The target is the BRCT domain of DNA ligase from Nitratidesulfovibrio vulgaris.

Target sequence: AIVLPLQGLKVLFTGSLTRVGRTEAEDMARAAGANIASSVTKSLDLLVVGGKPGSKLEKARKLGIRVMEEADFFAMLASGVASVDASEAV

Starting nanobody (VHH), numbered sequentially along the chain: QVQLVESGGGLVQPGGSLRLSCAASGFTIDKYLMTWVRQAPGKGPEWIAVIYPNGPEDRTDSTKGRFTISRDNAKNTLYLQMTSLKPEDTALYYCAKIDFSRGYSYYRGPGTQVTVSS

Predicted complex (target, then binder):
Amino acid sequence: AIVLPLQGLKVLFTGSLTRVGRTEAEDMARAAGANIASSVTKSLDLLVVGGKPGSKLEKARKLGIRVMEEADFFAMLASGVASVDASEAV
Amino acid sequence: QVQLVESGGGLVQPGGSLRLSCAASGFTIDKYLMTWVRQAPGKGPEWIAVIYPNGPEDRTDSTKGRFTISRDNAKNTLYLQMTSLKPEDTALYYCAKIDFSRGYSYYRGPGTQVTVSS
């Protein structure tokens, strides 16, 4: 069984992303099992911040929501905890 | 068929350098997140570095900047340049392709052993 890295989590991106575009980042998060949120509420699980984050970062901090920098977010996805790995049979 | 084949490992003395290669076939490496991961005996996998389709890279702080990921798109090959090697770097090193297009999937090679010992 494969457990997706972001299965069932509500994720929101804010600030200027530099590794991939915003739409692409959201698509990657969805592929990893996430639902993309539209705003910071108490139910938000993860705020991913790029450069110059605005009021959403401050609101997330006040609500105790987990905050992750863009680079750390993609590092987590790159660590490969979930796998449908045909190449293991090499 | 997706294939990844790592090479360049071996026995090296502390302070030494190695360049690992990951030859890819069945896909073009500049279209995907490509990553290096290592696994030491008795430990879980440890992410080392990632290179993005458009060229940026990120790497783990735990190696203190000693390891650099790169790629050669013409050769469809991913690299990990390792310097100032320490016994703690002893591990099986493997590369992986991460595909988001049909859901999240992770393809890795069999790995290449790096052993750092006097």

Every structure here is modelled, and every verdict on binding is a prediction drawn from the modelled interface, not a measurement.

The first mutant is Phe100Leu, in CDR3, where the binder's phenylalanine lies against Met28, Ala31 and Leu77 on the target's helices. For this variant, the predicted strength of binding shrinks sharply. The complex no longer has a dependable arrangement, so the leucine's contacts are unknown. Greasiness alone is probably insufficient here, and a broad, flat ring may be needed to span these residues. The starting design remains the incumbent.

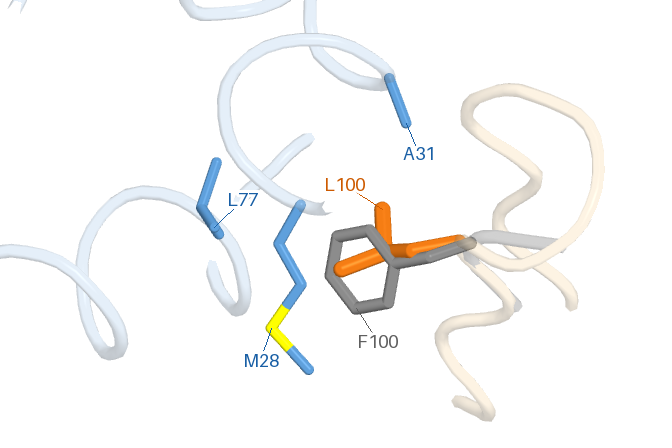
Phe100Leu, with the old side chain in gray, the new one in orange and target residues Met28, Ala31 and Leu77 in blue. Throughout, dashed lines are the polar contacts of just the one model drawn; only those that persist from model to model count as bonds in the text.

Pro56Glu changes a CDR2 proline that just grazes the target's Thr18. My guess from the model is that it leaves binding essentially unchanged. The glutamate brushes Thr18 and Arg19, and the binder's Asn54 picks up a hydrogen bond to the Thr18 backbone. No salt bridge forms with the arginine, which may be why the added charge buys nothing. The swap is not kept.

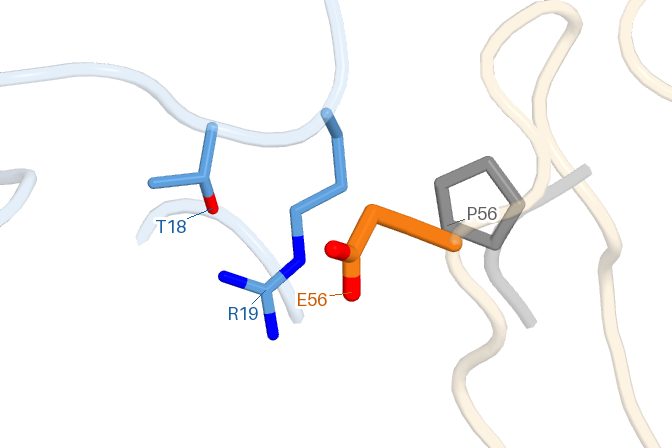
Pro56Glu beside target residues Thr18 and Arg19.

Thr35Phe falls in CDR1, where the threonine rests on the target's Ala78. Introducing it into the binder lowers the predicted affinity, and the nanobody cannot be placed with any certainty. An alanine on a helix offers a close, unyielding surface, so I suspect there is no room for a ring. Threonine stays.

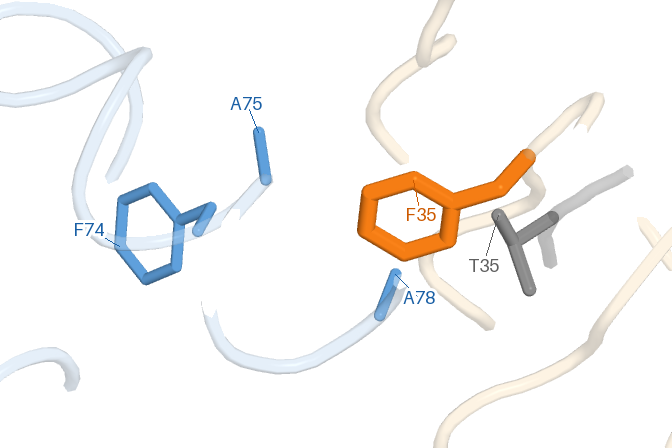
Thr35Phe with target residues Phe74, Ala75 and Ala78.

Thr35Ile alters the same contact with target Ala78, keeping the beta branch while dropping the hydroxyl and adding a little bulk. For this variant, computed binding strength falls steeply, again without a reliable docking geometry. Isoleucine fares worse than the larger phenylalanine, so size cannot be the whole story. Both rejected swaps fit a site that prefers something small and polar.

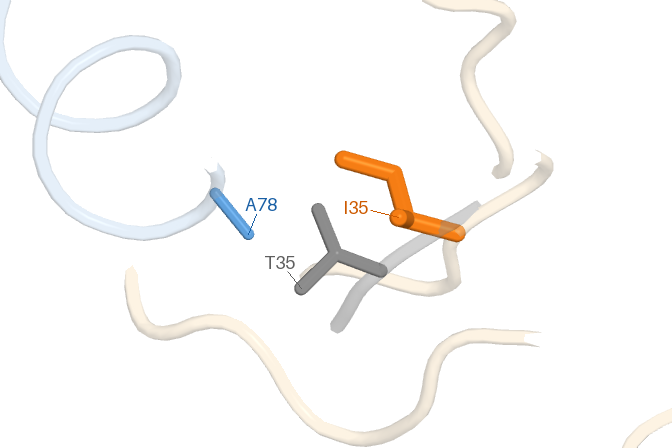
Thr35Ile next to target residue Ala78.

Asn54Tyr replaces a CDR2 asparagine that makes only glancing contact with the target's Arg19. I expect from the calculation that this weakens binding. There is no trustworthy complex to inspect, but asparagine often suits tight turns, and a bulky ring could disturb the way this loop meets the target. The incumbent is unchanged.

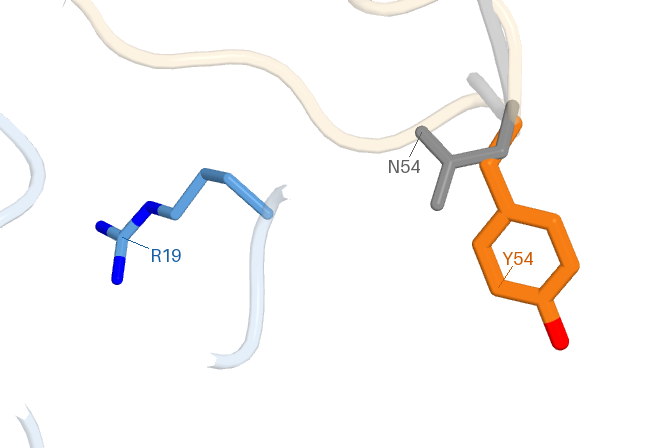
Asn54Tyr near target residue Arg19.

Gly103Val adds a side chain in CDR3, where the glycine scarcely reaches the target's Ala31. Introducing it raises the binder's modelled affinity. The valine settles against Leu4 in a target loop, and elsewhere the binder's Leu33 comes to rest on target Met28. The likely gain is the burial of hydrophobic surface that glycine cannot cover. This mutant becomes the incumbent.

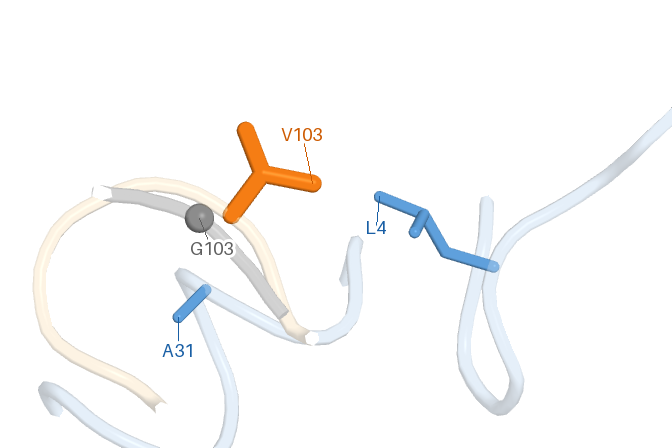
Gly103Val with target residues Leu4 and Ala31.

Pro56Leu is made on that background, in which the proline skims the target's Thr18 and Arg19. For this variant, the predicted strength of binding grows. The leucine makes a proper packing contact with Thr18. Since glutamate here changes little, the benefit probably comes from a nonpolar side chain long enough to reach the threonine, more than from removing proline. Leu56 joins Val103 in the incumbent.

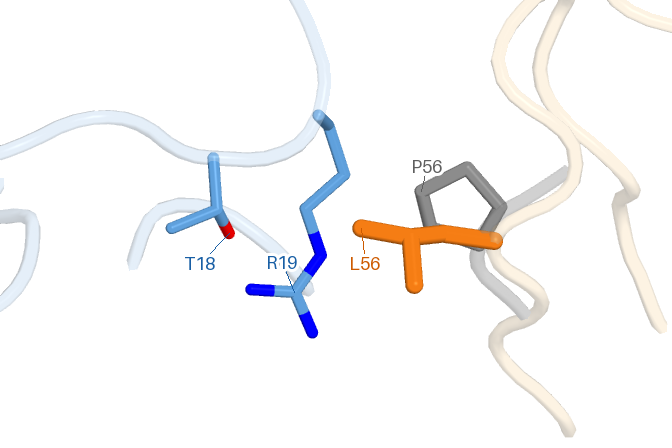
Pro56Leu beside target residues Thr18 and Arg19.

Asn54Asp acts on an asparagine that, in the present incumbent, hydrogen bonds to the backbone of target Thr18 and Arg19. My reading of the prediction is that it weakens binding severely, and no convincing binding mode remains. Aspartate has almost the same shape, but its side chain cannot donate a hydrogen bond and would bring negative charge toward any backbone carbonyl. Taken with the tyrosine result, this suggests a need for a compact, neutral amide. Asn54 is retained.

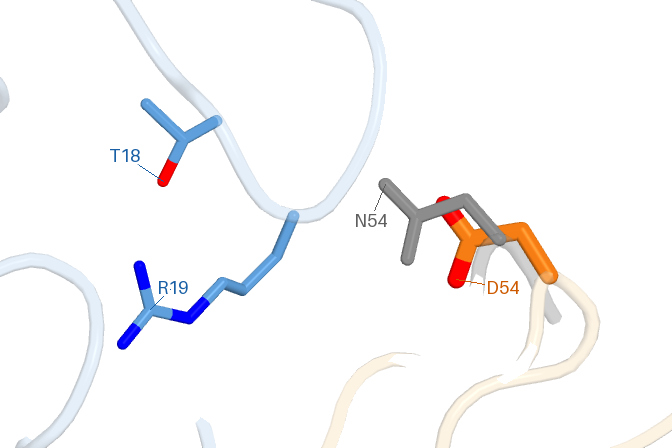
Asn54Asp with target residues Thr18 and Arg19.

Asp58Glu/Ser105Arg combines two swaps. In CDR2, Asp58 forms a salt bridge with the target's Arg19 and sits against its Ala71, while Ser105 in CDR3 has no lasting contact with the target. Introducing the pair greatly lowers computed affinity. Glu58 keeps the salt bridge but loses Ala71, and Arg105 finds no steady partner. The longer acid may spoil a snug fit, or the arginine may act indirectly on CDR3. Neither is tested alone, so the blame cannot be assigned, and both are dropped.

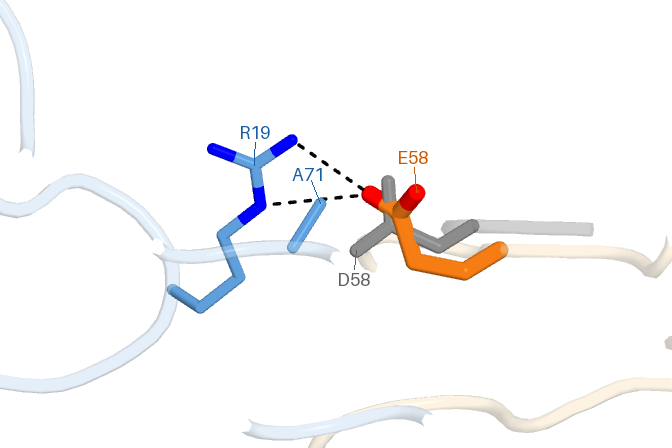
The Asp58Glu swap with target residues Arg19 and Ala71.

Arg102Lys exchanges one basic residue for another at a CDR3 position that only brushes the target's Ala31. For this variant, predicted binding persists at about the same strength. The lysine makes the same marginal contact, so the guanidinium group seems to do nothing special at the interface. The incumbent keeps its arginine.

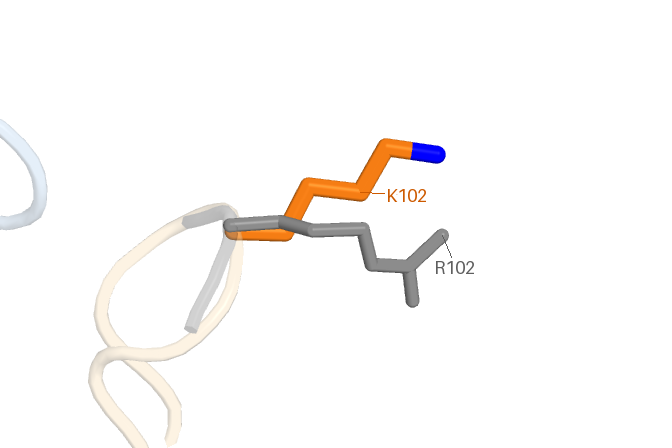
Arg102Lys, with no target residue near enough to be drawn.

Ile98Val trims a methyl group from a CDR3 residue that leans on the target's Ala78. My guess, going by the model, is that this strengthens binding. The valine still leans on Ala78, so the contacts do not explain the improvement. A slightly smaller hydrophobic group might let the surrounding surfaces seat more comfortably, but that is conjecture. Val98 is carried forward.

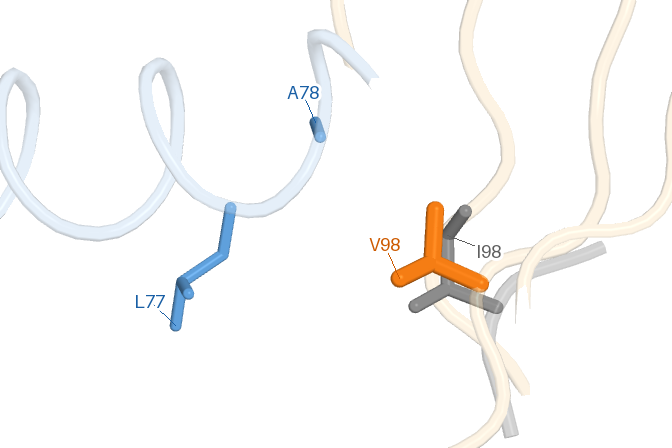
Ile98Val with target residues Leu77 and Ala78.

Tyr52Arg replaces a CDR2 tyrosine that lies against both Arg19 and Phe74 of the target. Introducing it cuts the predicted affinity drastically and leaves the binder's position unresolved. A tyrosine ring can pack with an arginine side chain and another aromatic ring at once, and losing that surface is the likeliest cause. Placing a positive charge near Arg19 may add to the cost. The swap is discarded.

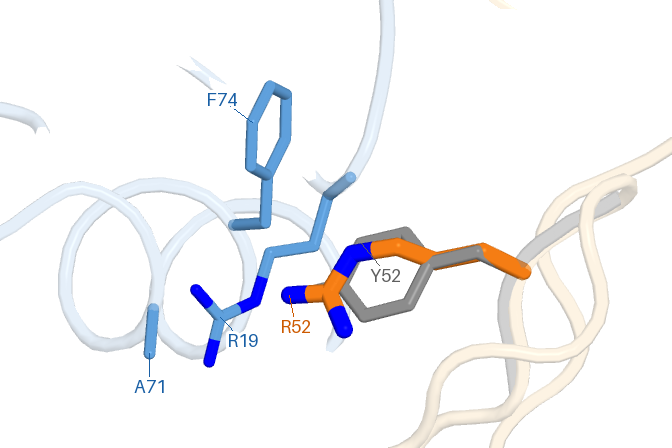
Tyr52Arg laid onto the incumbent's pose, with target residues Arg19, Ala71 and Phe74.

Tyr52Glu puts the opposite charge in place of the same ring, next to target Arg19 and Phe74. For this variant, modelled binding strength also shrinks a great deal, with no credible complex. An acid could in principle pair with Arg19, but with both charges faring badly, the missing ring looks more important than electrostatics. Tyrosine stays.

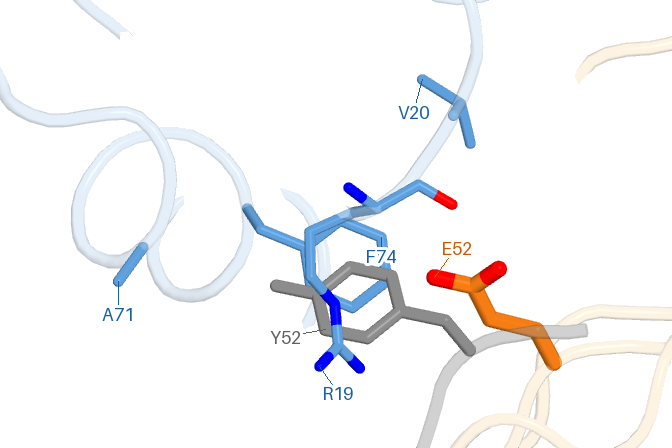
Tyr52Glu with target residues Arg19, Val20, Ala71 and Phe74.

Glu57Thr/Tyr106Phe changes two loops together. Glu57 in CDR2 has no consistent contact with the target, whereas Tyr106 in CDR3 hydrogen bonds to the backbone of target Ala78 and Ser79 and lies over Ser79 and Gly80. I expect from the calculation that the pair strengthens binding. Thr57 likewise has no stable partner, and Phe106 keeps the packing without the hydrogen bonds. Meanwhile the binder's Thr35 gains a hydrogen bond to the Ala78 backbone, which may compensate for their loss. Either swap could be responsible for the improvement, and both enter the incumbent.

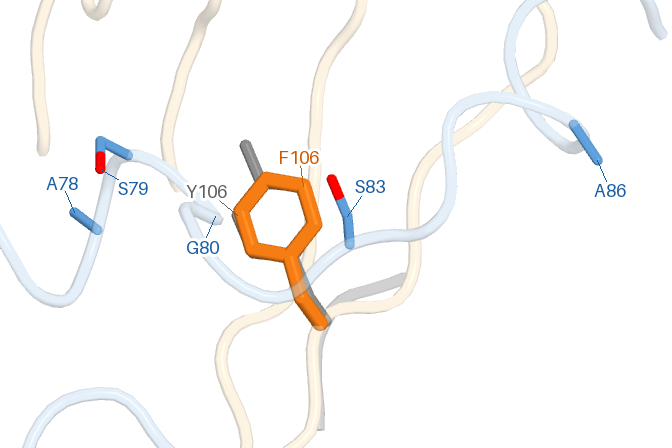
The Tyr106Phe swap with target residues Ala78, Ser79, Gly80, Ser83 and Ala86.

Tyr52Gln substitutes a neutral, polar side chain for the tyrosine, which still rests on target Arg19 and Phe74. Introducing it lowers the computed affinity by a wide margin, and once more the docking is uncertain. Positive, negative and neutral replacements have now all done poorly, which points to the aromatic surface as the common loss. The incumbent stands.

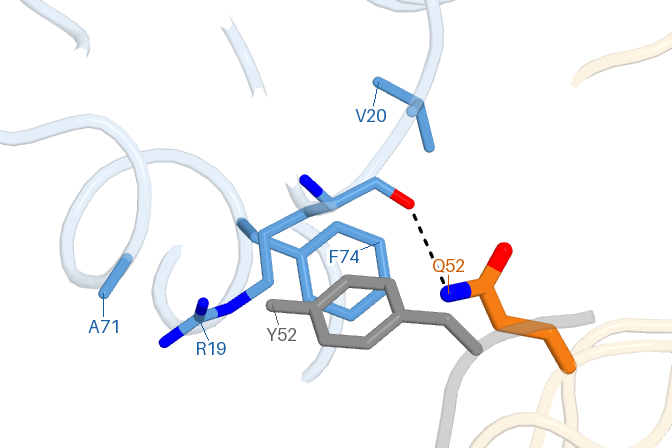
Tyr52Gln with target residues Arg19, Val20, Ala71 and Phe74.

Val98Glu changes a valine that by now only lightly contacts the target's Leu77 and Ala78. For this variant, the predicted strength of binding drops heavily. The glutamate presses on Ala78 and the whole binder shifts. Its Pro45, Tyr104 and Phe106 find new contacts with target Ala82, Leu4 and Val81, respectively, but its Thr35 and Val50 come away from Ala78, and the Thr35 hydrogen bond goes too. A carboxylate is probably costly to bury in this largely nonpolar spot, and the new contacts apparently do not make up for those lost. Valine is kept.

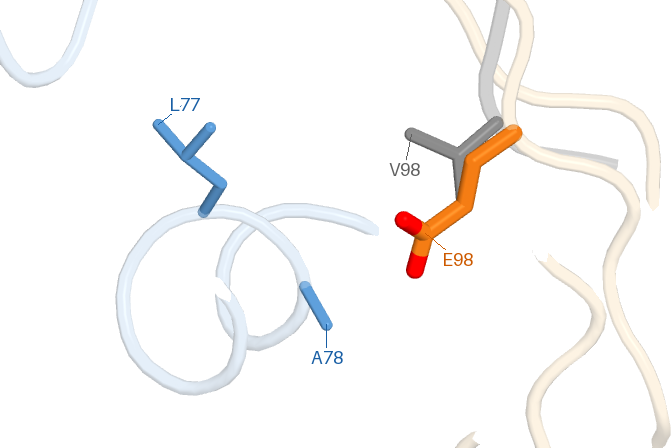
Val98Glu with target residues Leu77 and Ala78.

The best design of the series is therefore Pro56Leu/Glu57Thr/Ile98Val/Gly103Val/Tyr106Phe. It is predicted to bind far better than the starting nanobody, and its interface is modelled with confidence.

Final sequence: QVQLVESGGGLVQPGGSLRLSCAASGFTIDKYLMTWVRQAPGKGPEWIAVIYPNGLTDRTDSTKGRFTISRDNAKNTLYLQMTSLKPEDTALYYCAKVDFSRVYSFYRGPGTQVTVSS

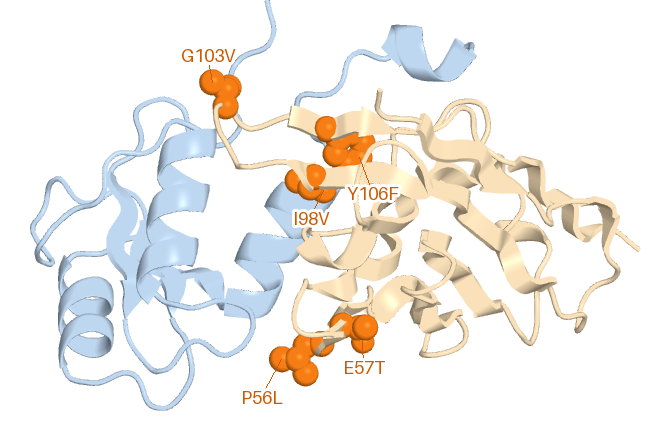
The whole final complex, with the target in pale blue, the binder in pale orange and the side chains that differ from the start as orange spheres.

What the predictions favor against this target is aromatic and aliphatic packing on its helices, with a few closely fitted polar contacts. In CDR3, Phe100 covers target Met28, Ala31 and Leu77, and leucine is no substitute. Tyr104, never varied here, lies against target Pro5, Ala32 and Leu77 and hydrogen bonds to the backbones of Ala31 and Leu77. Around the target's Arg19, the binder does best with the ring of Tyr52, which also meets target Phe74, and the neutral amide of Asn54. Asp58 supplies the salt bridge, although the case for the shorter acid rests on a double mutant.

Around the target's Ala78, which the binder's Trp47 and Val50 also contact, the models prefer a small, polar threonine at position 35 and a compact, nonpolar valine at 98. Where the starting binder hardly reaches the target's loops, they favor modest hydrophobic side chains, with Val103 on target Leu4 and Leu56 on target Thr18. A ring without a hydroxyl appears sufficient at 106, and 102 accepts either arginine or lysine. They disfavor giving up the rings at 52 or 100, putting larger hydrophobic residues at 35, replacing the amide at 54 with a ring or an acid, and placing an acid at 98.